The nanobody covered a surface of a Pezizomycotina thioredoxin formed mostly by loops, including the one bearing the active-site tryptophan, and bordered by helices and a strand. All structures and binding effects are model predictions, and experiments might show something different.

Target sequence: MASSGVHNLQAHNSKADFDSARAETGTLMVVDFFATWCGPCKAIAPQVVKMSSTYPSARFYKIDVDEVPEVAQELSIRAMPTFVLFKDGQEVATVVGANPTALEAAIKQHV

Starting nanobody sequence: EVQLVESGGGLVQAGGSLRLSCVASGITLFSPTVAWYRQPPGNERDWVATILRTLLFYADSVKGRFTVSRDNAKNTLYLQMNSLEPEDTATYYCWDKKRDIWGQGTLVTVSS

Backbone model:
Amino acid sequence: MASSGVHNLQAHNSKADFDSARAETGTLMVVDFFATWCGPCKAIAPQVVKMSSTYPSARFYKIDVDEVPEVAQELSIRAMPTFVLFKDGQEVATVVGANPTALEAAIKQHV
Amino acid sequence: EVQLVESGGGLVQAGGSLRLSCVASGITLFSPTVAWYRQPPGNERDWVATILRTLLFYADSVKGRFTVSRDNAKNTLYLQMNSLEPEDTATYYCWDKKRDIWGQGTLVTVSS
Repeated sequence: MASSGVHNLQAHNSKADFDSARAETGTLMVVDFFATWCGPCKAIAPQVVKMSSTYPSARFYKIDVDEVPEVAQELSIRAMPTFVLFKDGQEVATVVGANPTALEAAIKQHV
Repeated sequence: EVQLVESGGGLVQAGGSLRLSCVASGITLFSPTVAWYRQPPGNERDWVATILRTLLFYADSVKGRFTVSRDNAKNTLYLQMNSLEPEDTATYYCWDKKRDIWGQGTLVTVSS
């Protein structure tokens, strides 16, 4: 069972950790691209934590773009926050902006 | 001692433009992440724009009207502000994230 909560990928070799997490199969991976200077990122964070408890079969991660800029560049992150959903290594959805309704709809569709 | 000094503020009519500058002294290069914030009178400081290495991010309220850039040869950050509105009235600050230092601010007043 995947643990509830949002796992922070910036604490280690975060590019390698991201690639390893993305390669896991069978479950939805939800990635919150955020920054500490981004007010809307902070505002939506509690709702993302709540979603991680509501959808425990999905794996929730967050990436601080300042700490792991190479992943943000690779995925062409151009707005904050941006949520990218992966399943079986494949990007299946992107939600741009602090839109919890759209994010939850995307999670429901792919979980 | 590292200092950031903003300049270029002033009084401008709505619809006008201003370019703010932020000059750093005591360092040879800004941090990879630098940002502009603004504090409207009587309100909290709000994020405006960020340069993260080559990536540019903008608050929704200024997107399409403001452009952030840097000139490493002059050790200067710029904020080009176009189509100014009275709601843009604020003291504008630059910020160097890694060093966690702020400038003293430059006041922008946009009259209707």

Residues are numbered sequentially along each chain, not by an antibody scheme. All replacements were in the binder, and each candidate was made from and compared with the best design up to that point, called the working design.

The first candidate was T33S+L55N. Binder T33 in CDR1 had hydrogen-bonded to target D66, and L55 in CDR2 had rested against target Q73. Predicted association was strongly disfavored relative to the starting design. No reliable binding arrangement emerged. Both replacements removed nonpolar surface, a possible cause, but their effects could not be separated.

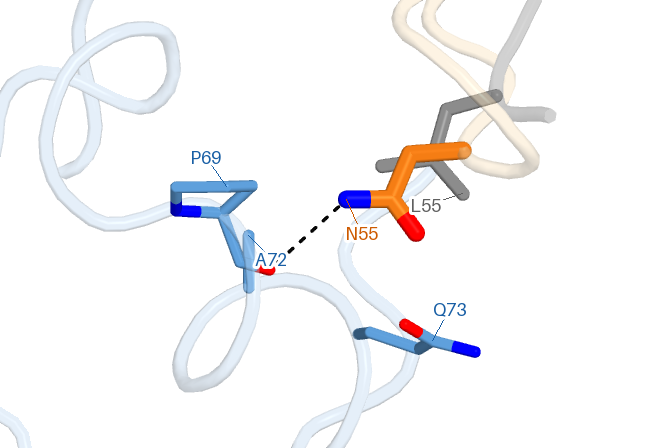
L55N beside target P69, A72 and Q73, with the old side chain in gray, the new one in orange and target residues in blue. Throughout, dashed lines are the polar contacts of just the one model drawn; a bond that most other predictions lack is treated as absent in the text.

In F57L+K97R, the CDR2 phenylalanine had lain against target W37, I77, R78, A79 and M80, and the CDR3 lysine against target W37 and D66. The pair strengthened the predicted interaction and became the working design. L57 exchanged A79 for target V65, and R97 formed a salt bridge with D66. Binder W47 gained target C38 and M80, while contact with target P69 passed from binder R53 to L52. A better hydrophobic fit, the new charge pairing, or both may have contributed.

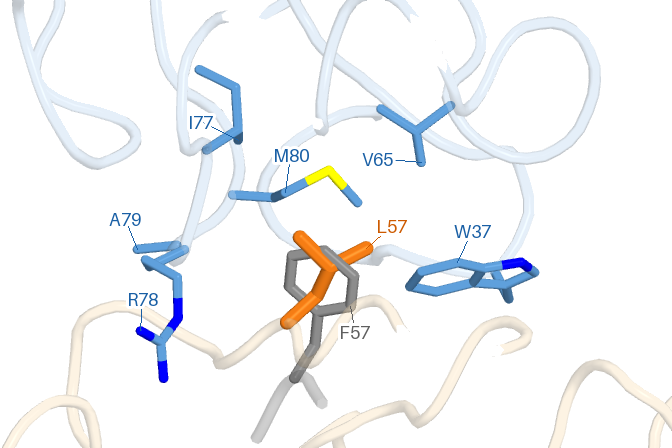
F57L among target W37, V65, I77, R78, A79 and M80.

L57F+R97H restored the phenylalanine in that largely hydrophobic patch and replaced the arginine paired with target D66. Calculations indicated that it disfavored complex formation. H97 touched D66 without a salt bridge, as expected of a shorter, mostly neutral side chain. Binder W47 lost target C38 and M80, and binder Y37 lost its hydrogen bond to the target W37 backbone. A new hydrogen bond from binder R53 to target Q73 apparently did not compensate.

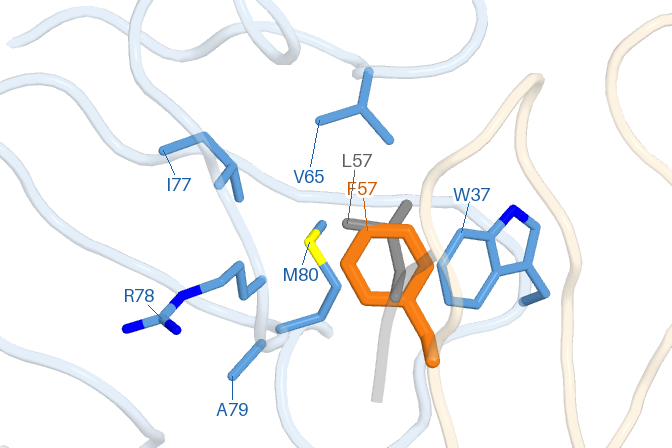
L57F among target W37, V65, I77, R78, A79 and M80.

Y58G+R97H combined the same replacement of the salt-bridging arginine with one at CDR2 Y58, whose backbone hydrogen-bonded to the backbone of target R78 and M80. The predicted result was reduced binding. G58 kept those bonds, but H97 only grazed target D66. The missing salt bridge was a likely factor, although glycine may also have loosened the backbone.

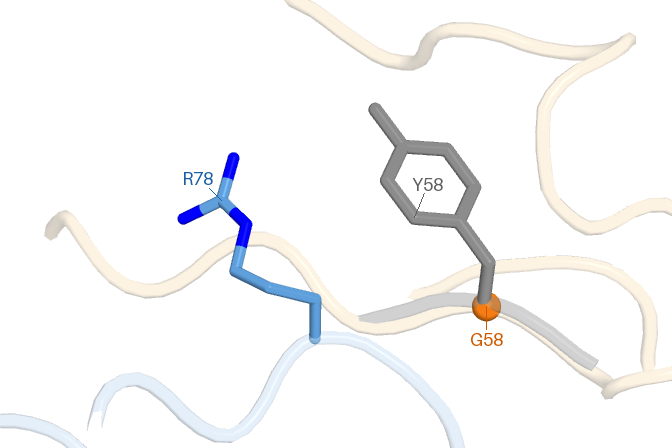
Y58G next to target R78.

L56I+Y58I altered CDR2 L56, which only brushed target I77 and R78, together with the backbone-bonded Y58. By the model's reckoning, this was a much weaker binder than the working design, and it could not be placed with confidence. Isoleucine branches close to the main chain, so the replacements may have disturbed the segment that paired with the target.

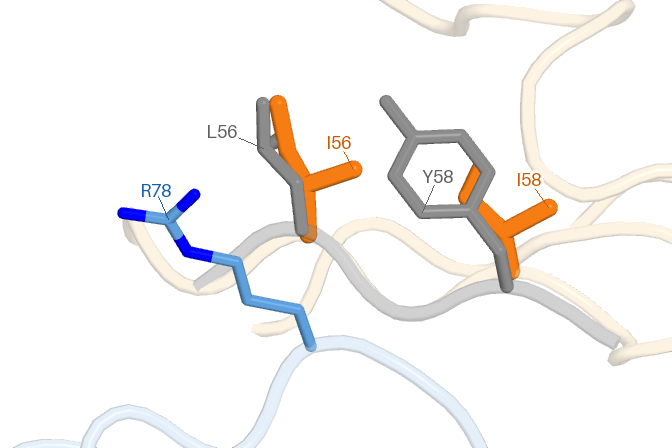
L56I and Y58I near target R78.

L55M changed only the leucine lying against target Q73. Versus the working design, it was predicted to bind about equally well, and it was not retained. The longer methionine reached P69, A72 and Q73 on the target helix, while binder L52 lost P69, so gains and losses may have offset each other.

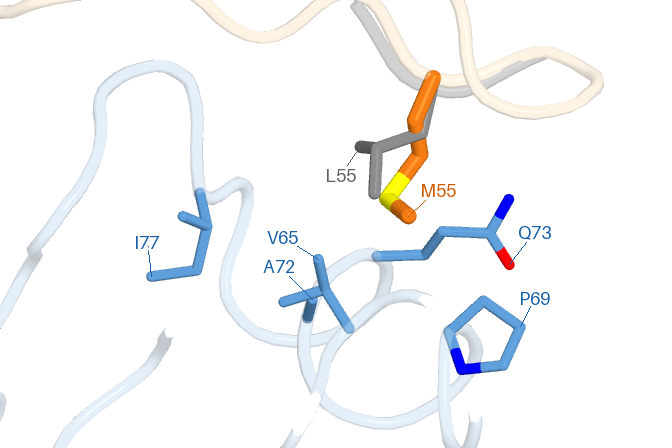
L55M with target V65, P69, A72, Q73 and I77.

L57D replaced the leucine seated among target W37, V65, I77, R78 and M80. For this candidate, computed association was heavily disfavored, and no dependable complex was obtained. Despite the neighboring R78, the patch was mainly nonpolar, and burying a carboxylate there would probably cost hydration as well as hydrophobic contact.

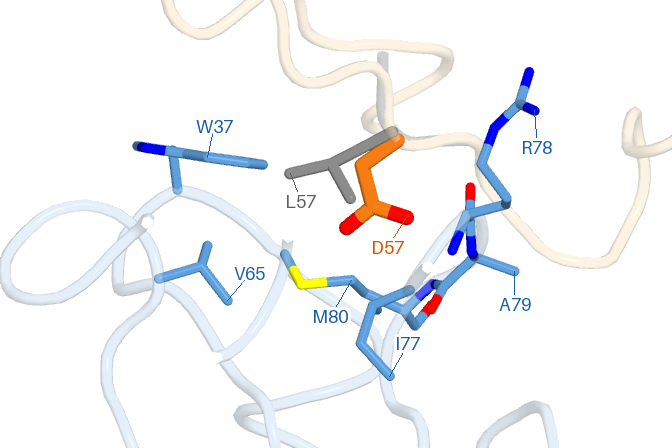
L57D, laid onto the working design's pose, with target W37, V65, I77, R78, A79 and M80.

W95M+R97Y altered CDR3, where both original residues touched target W37 and R97 also paired with target D66. The pair greatly weakened the predicted interaction, leaving the binder's position uncertain. Loss of the tryptophan's broad ring, loss of the positive charge, or both could have been responsible.

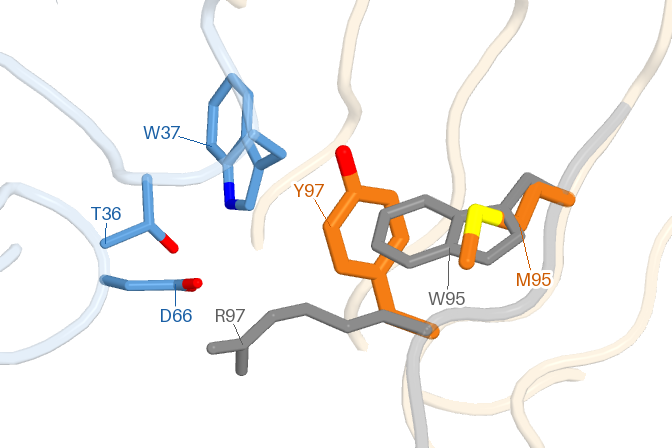
W95M and R97Y, laid onto the working design's pose, with target T36, W37 and D66.

Y58A+R97Y trimmed the residue backbone-bonded to target R78 and M80 and exchanged the arginine at target D66 for tyrosine. Calculations indicated that it strongly disfavored complex formation, and the resulting structure was too uncertain to interpret. Tyrosine cannot supply a salt bridge, which offered one explanation, though Y58A was not tested alone.

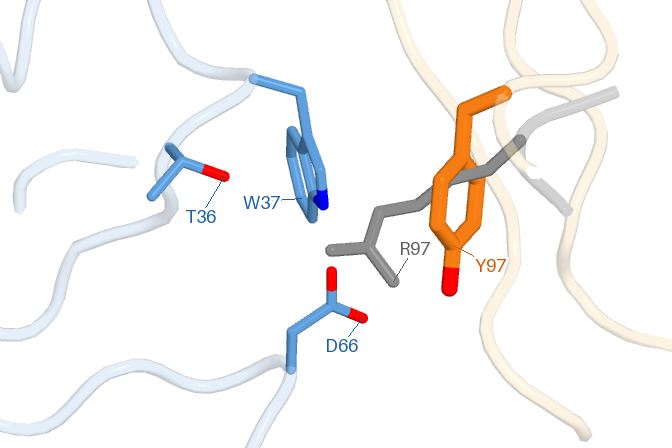
R97Y, laid onto the working design's pose, with target T36, W37 and D66.

L56Q placed a polar side chain where leucine had made only glancing contact with target I77 and R78. The predicted result was improved binding, and L56Q joined the working design. Q56 touched the same residues just as lightly, so the contacts did not explain the gain. Glutamine may simply have suited a position at the rim of the interface.

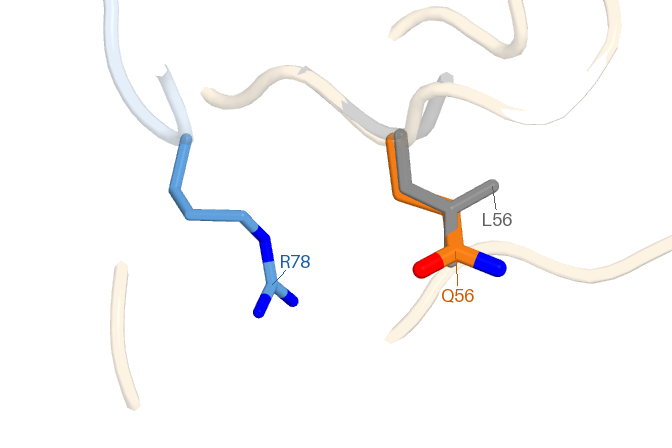
L56Q next to target R78.

L52V+L55M changed CDR2 leucines that had touched target V65, D66 and P69 (L52) and target P69 and Q73 (L55). The model rated this candidate a stronger binder than the working design, and both replacements were carried forward. V52 lay against target W37 and D66, M55 spanned P69, A72 and Q73, and binder T33 added contact with D66. Because L55M alone had been neutral in an earlier background, the gain may have come from the smaller valine or from the two residues fitting together.

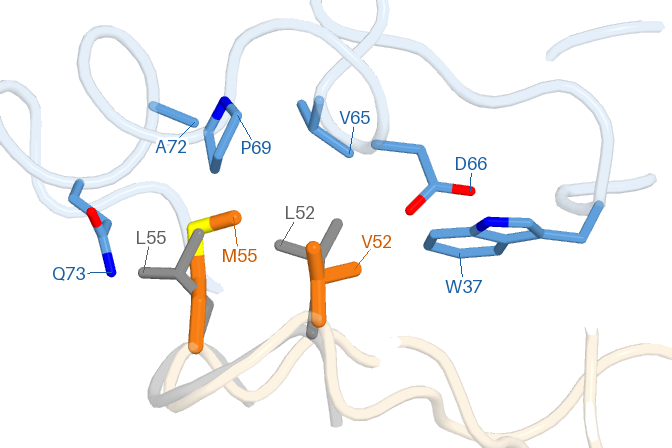
L52V and L55M with target W37, V65, D66, P69, A72 and Q73.

Y58W+R97Y enlarged the residue backbone-bonded to target R78 and M80 and replaced the partner of target D66. Versus the working design, it was predicted to bind far worse. W58 kept the backbone bonds and added contact with R78, and Y97 lay against target W37 and D66. However, the salt bridge disappeared, as did the contact of binder K63 with target A79. Extra aromatic contact seemed a poor substitute for the charge pair.

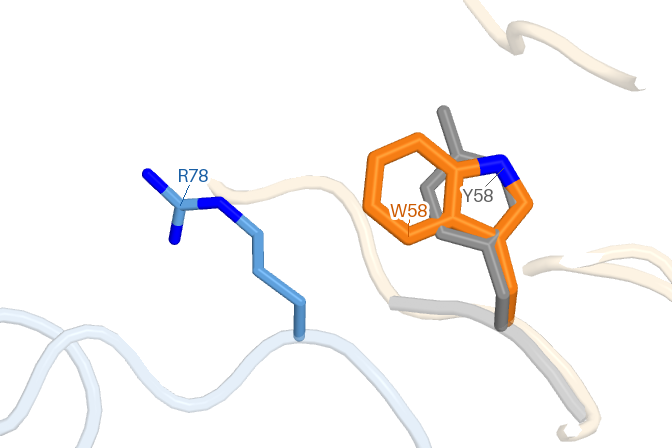
Y58W next to target R78.

V52G+R97S shortened the valine touching target W37 and D66 and the arginine paired with D66. Predicted association was strongly disfavored relative to the working design, and the model settled on no trustworthy arrangement. Stripping both nonpolar bulk and positive charge from around D66 was a plausible cause.

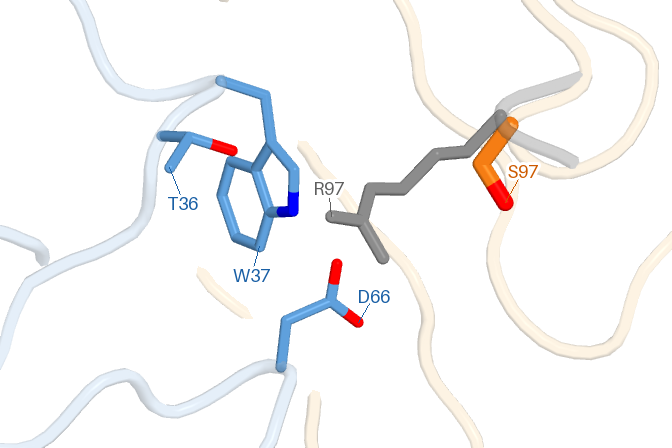
R97S, laid onto the working design's pose, with target T36, W37 and D66.

T50V exchanged a hydroxyl for a methyl group on a CDR2 residue lying against target W37. It greatly weakened the predicted interaction. V50 still touched W37, but binder T33, V52 and L57 no longer did. Since valine and threonine are similar in size, the hydroxyl may have helped organize the binder around the tryptophan, although no hydrogen bond from T50 to the target had been seen.

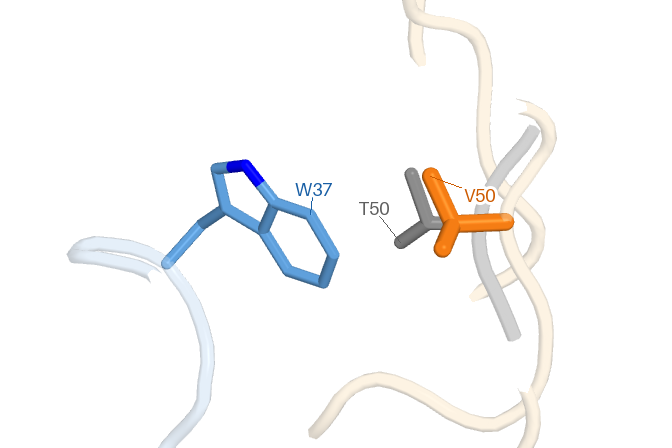
T50V against target W37.

L57Y+R97I replaced the leucine contacting target W37, V65, I77, R78 and M80 and the arginine bridging to target D66. Calculations indicated that it strongly disfavored complex formation, with no credible placement of the binder. Tyrosine brought a polar hydroxyl to a mostly nonpolar patch, and isoleucine could not pair with D66. Either might have accounted for the loss.

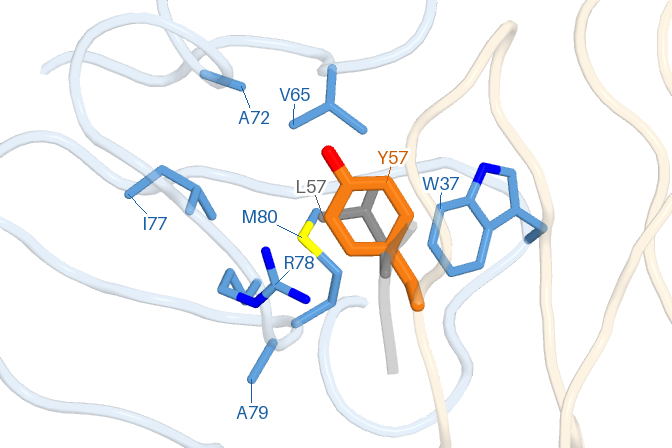
L57Y among target W37, V65, A72, I77, R78, A79 and M80.

T33V+R97Y changed the threonine that touched target W37 and hydrogen-bonded to target D66, along with the arginine salt-bridged to D66. The predicted result was sharply reduced binding, and the modelled complex was unreliable. Neither original polar interaction could be kept, which probably left the carboxylate poorly satisfied.

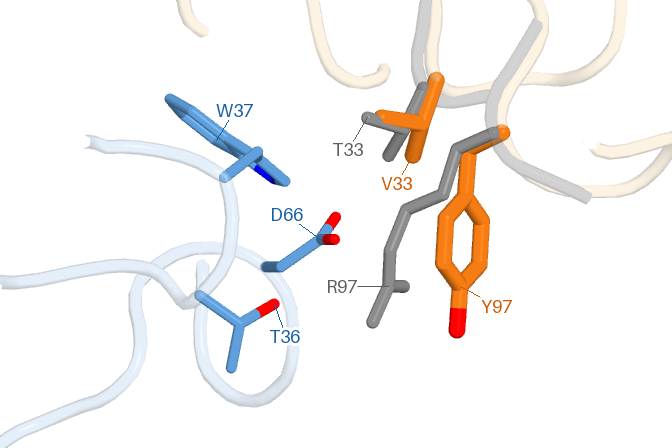
T33V and R97Y, laid onto the working design's pose, with target T36, W37 and D66.

The best design overall carried L52V+L55M+L56Q+F57L+K97R. It was predicted to bind far better than the starting nanobody, and its interface was modelled with confidence.

Final nanobody sequence: EVQLVESGGGLVQAGGSLRLSCVASGITLFSPTVAWYRQPPGNERDWVATIVRTMQLYADSVKGRFTVSRDNAKNTLYLQMNSLEPEDTATYYCWDRKRDIWGQGTLVTVSS

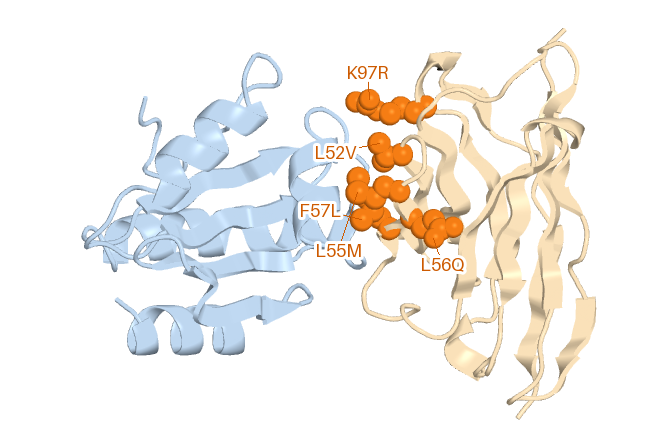
The final complex, with the target in pale blue, the binder in pale orange and side chains that differ from the start as orange spheres.

Overall, the predictions favored a binder that enclosed target W37 and gave target D66 polar partners. Binder T33, W47, T50, V52, L57 and W95 surrounded the tryptophan, and binder Y37 hydrogen-bonded to its backbone. D66 took a hydrogen bond from T33 and a salt bridge from R97. Every candidate that gave up this arginine fared worse, although each also carried another replacement. In CDR2, the predictions favored leucine at 57 for the hydrophobic patch, compact valine at 52 combined with methionine at 55 against the target helix, and polar glutamine at the peripheral position 56. Y58 paired with target R78 and M80 through its backbone, and the role of its side chain remained unresolved. The clearest changes to avoid, each tested alone, were a negative charge at binder position 57 and valine in place of threonine at position 50.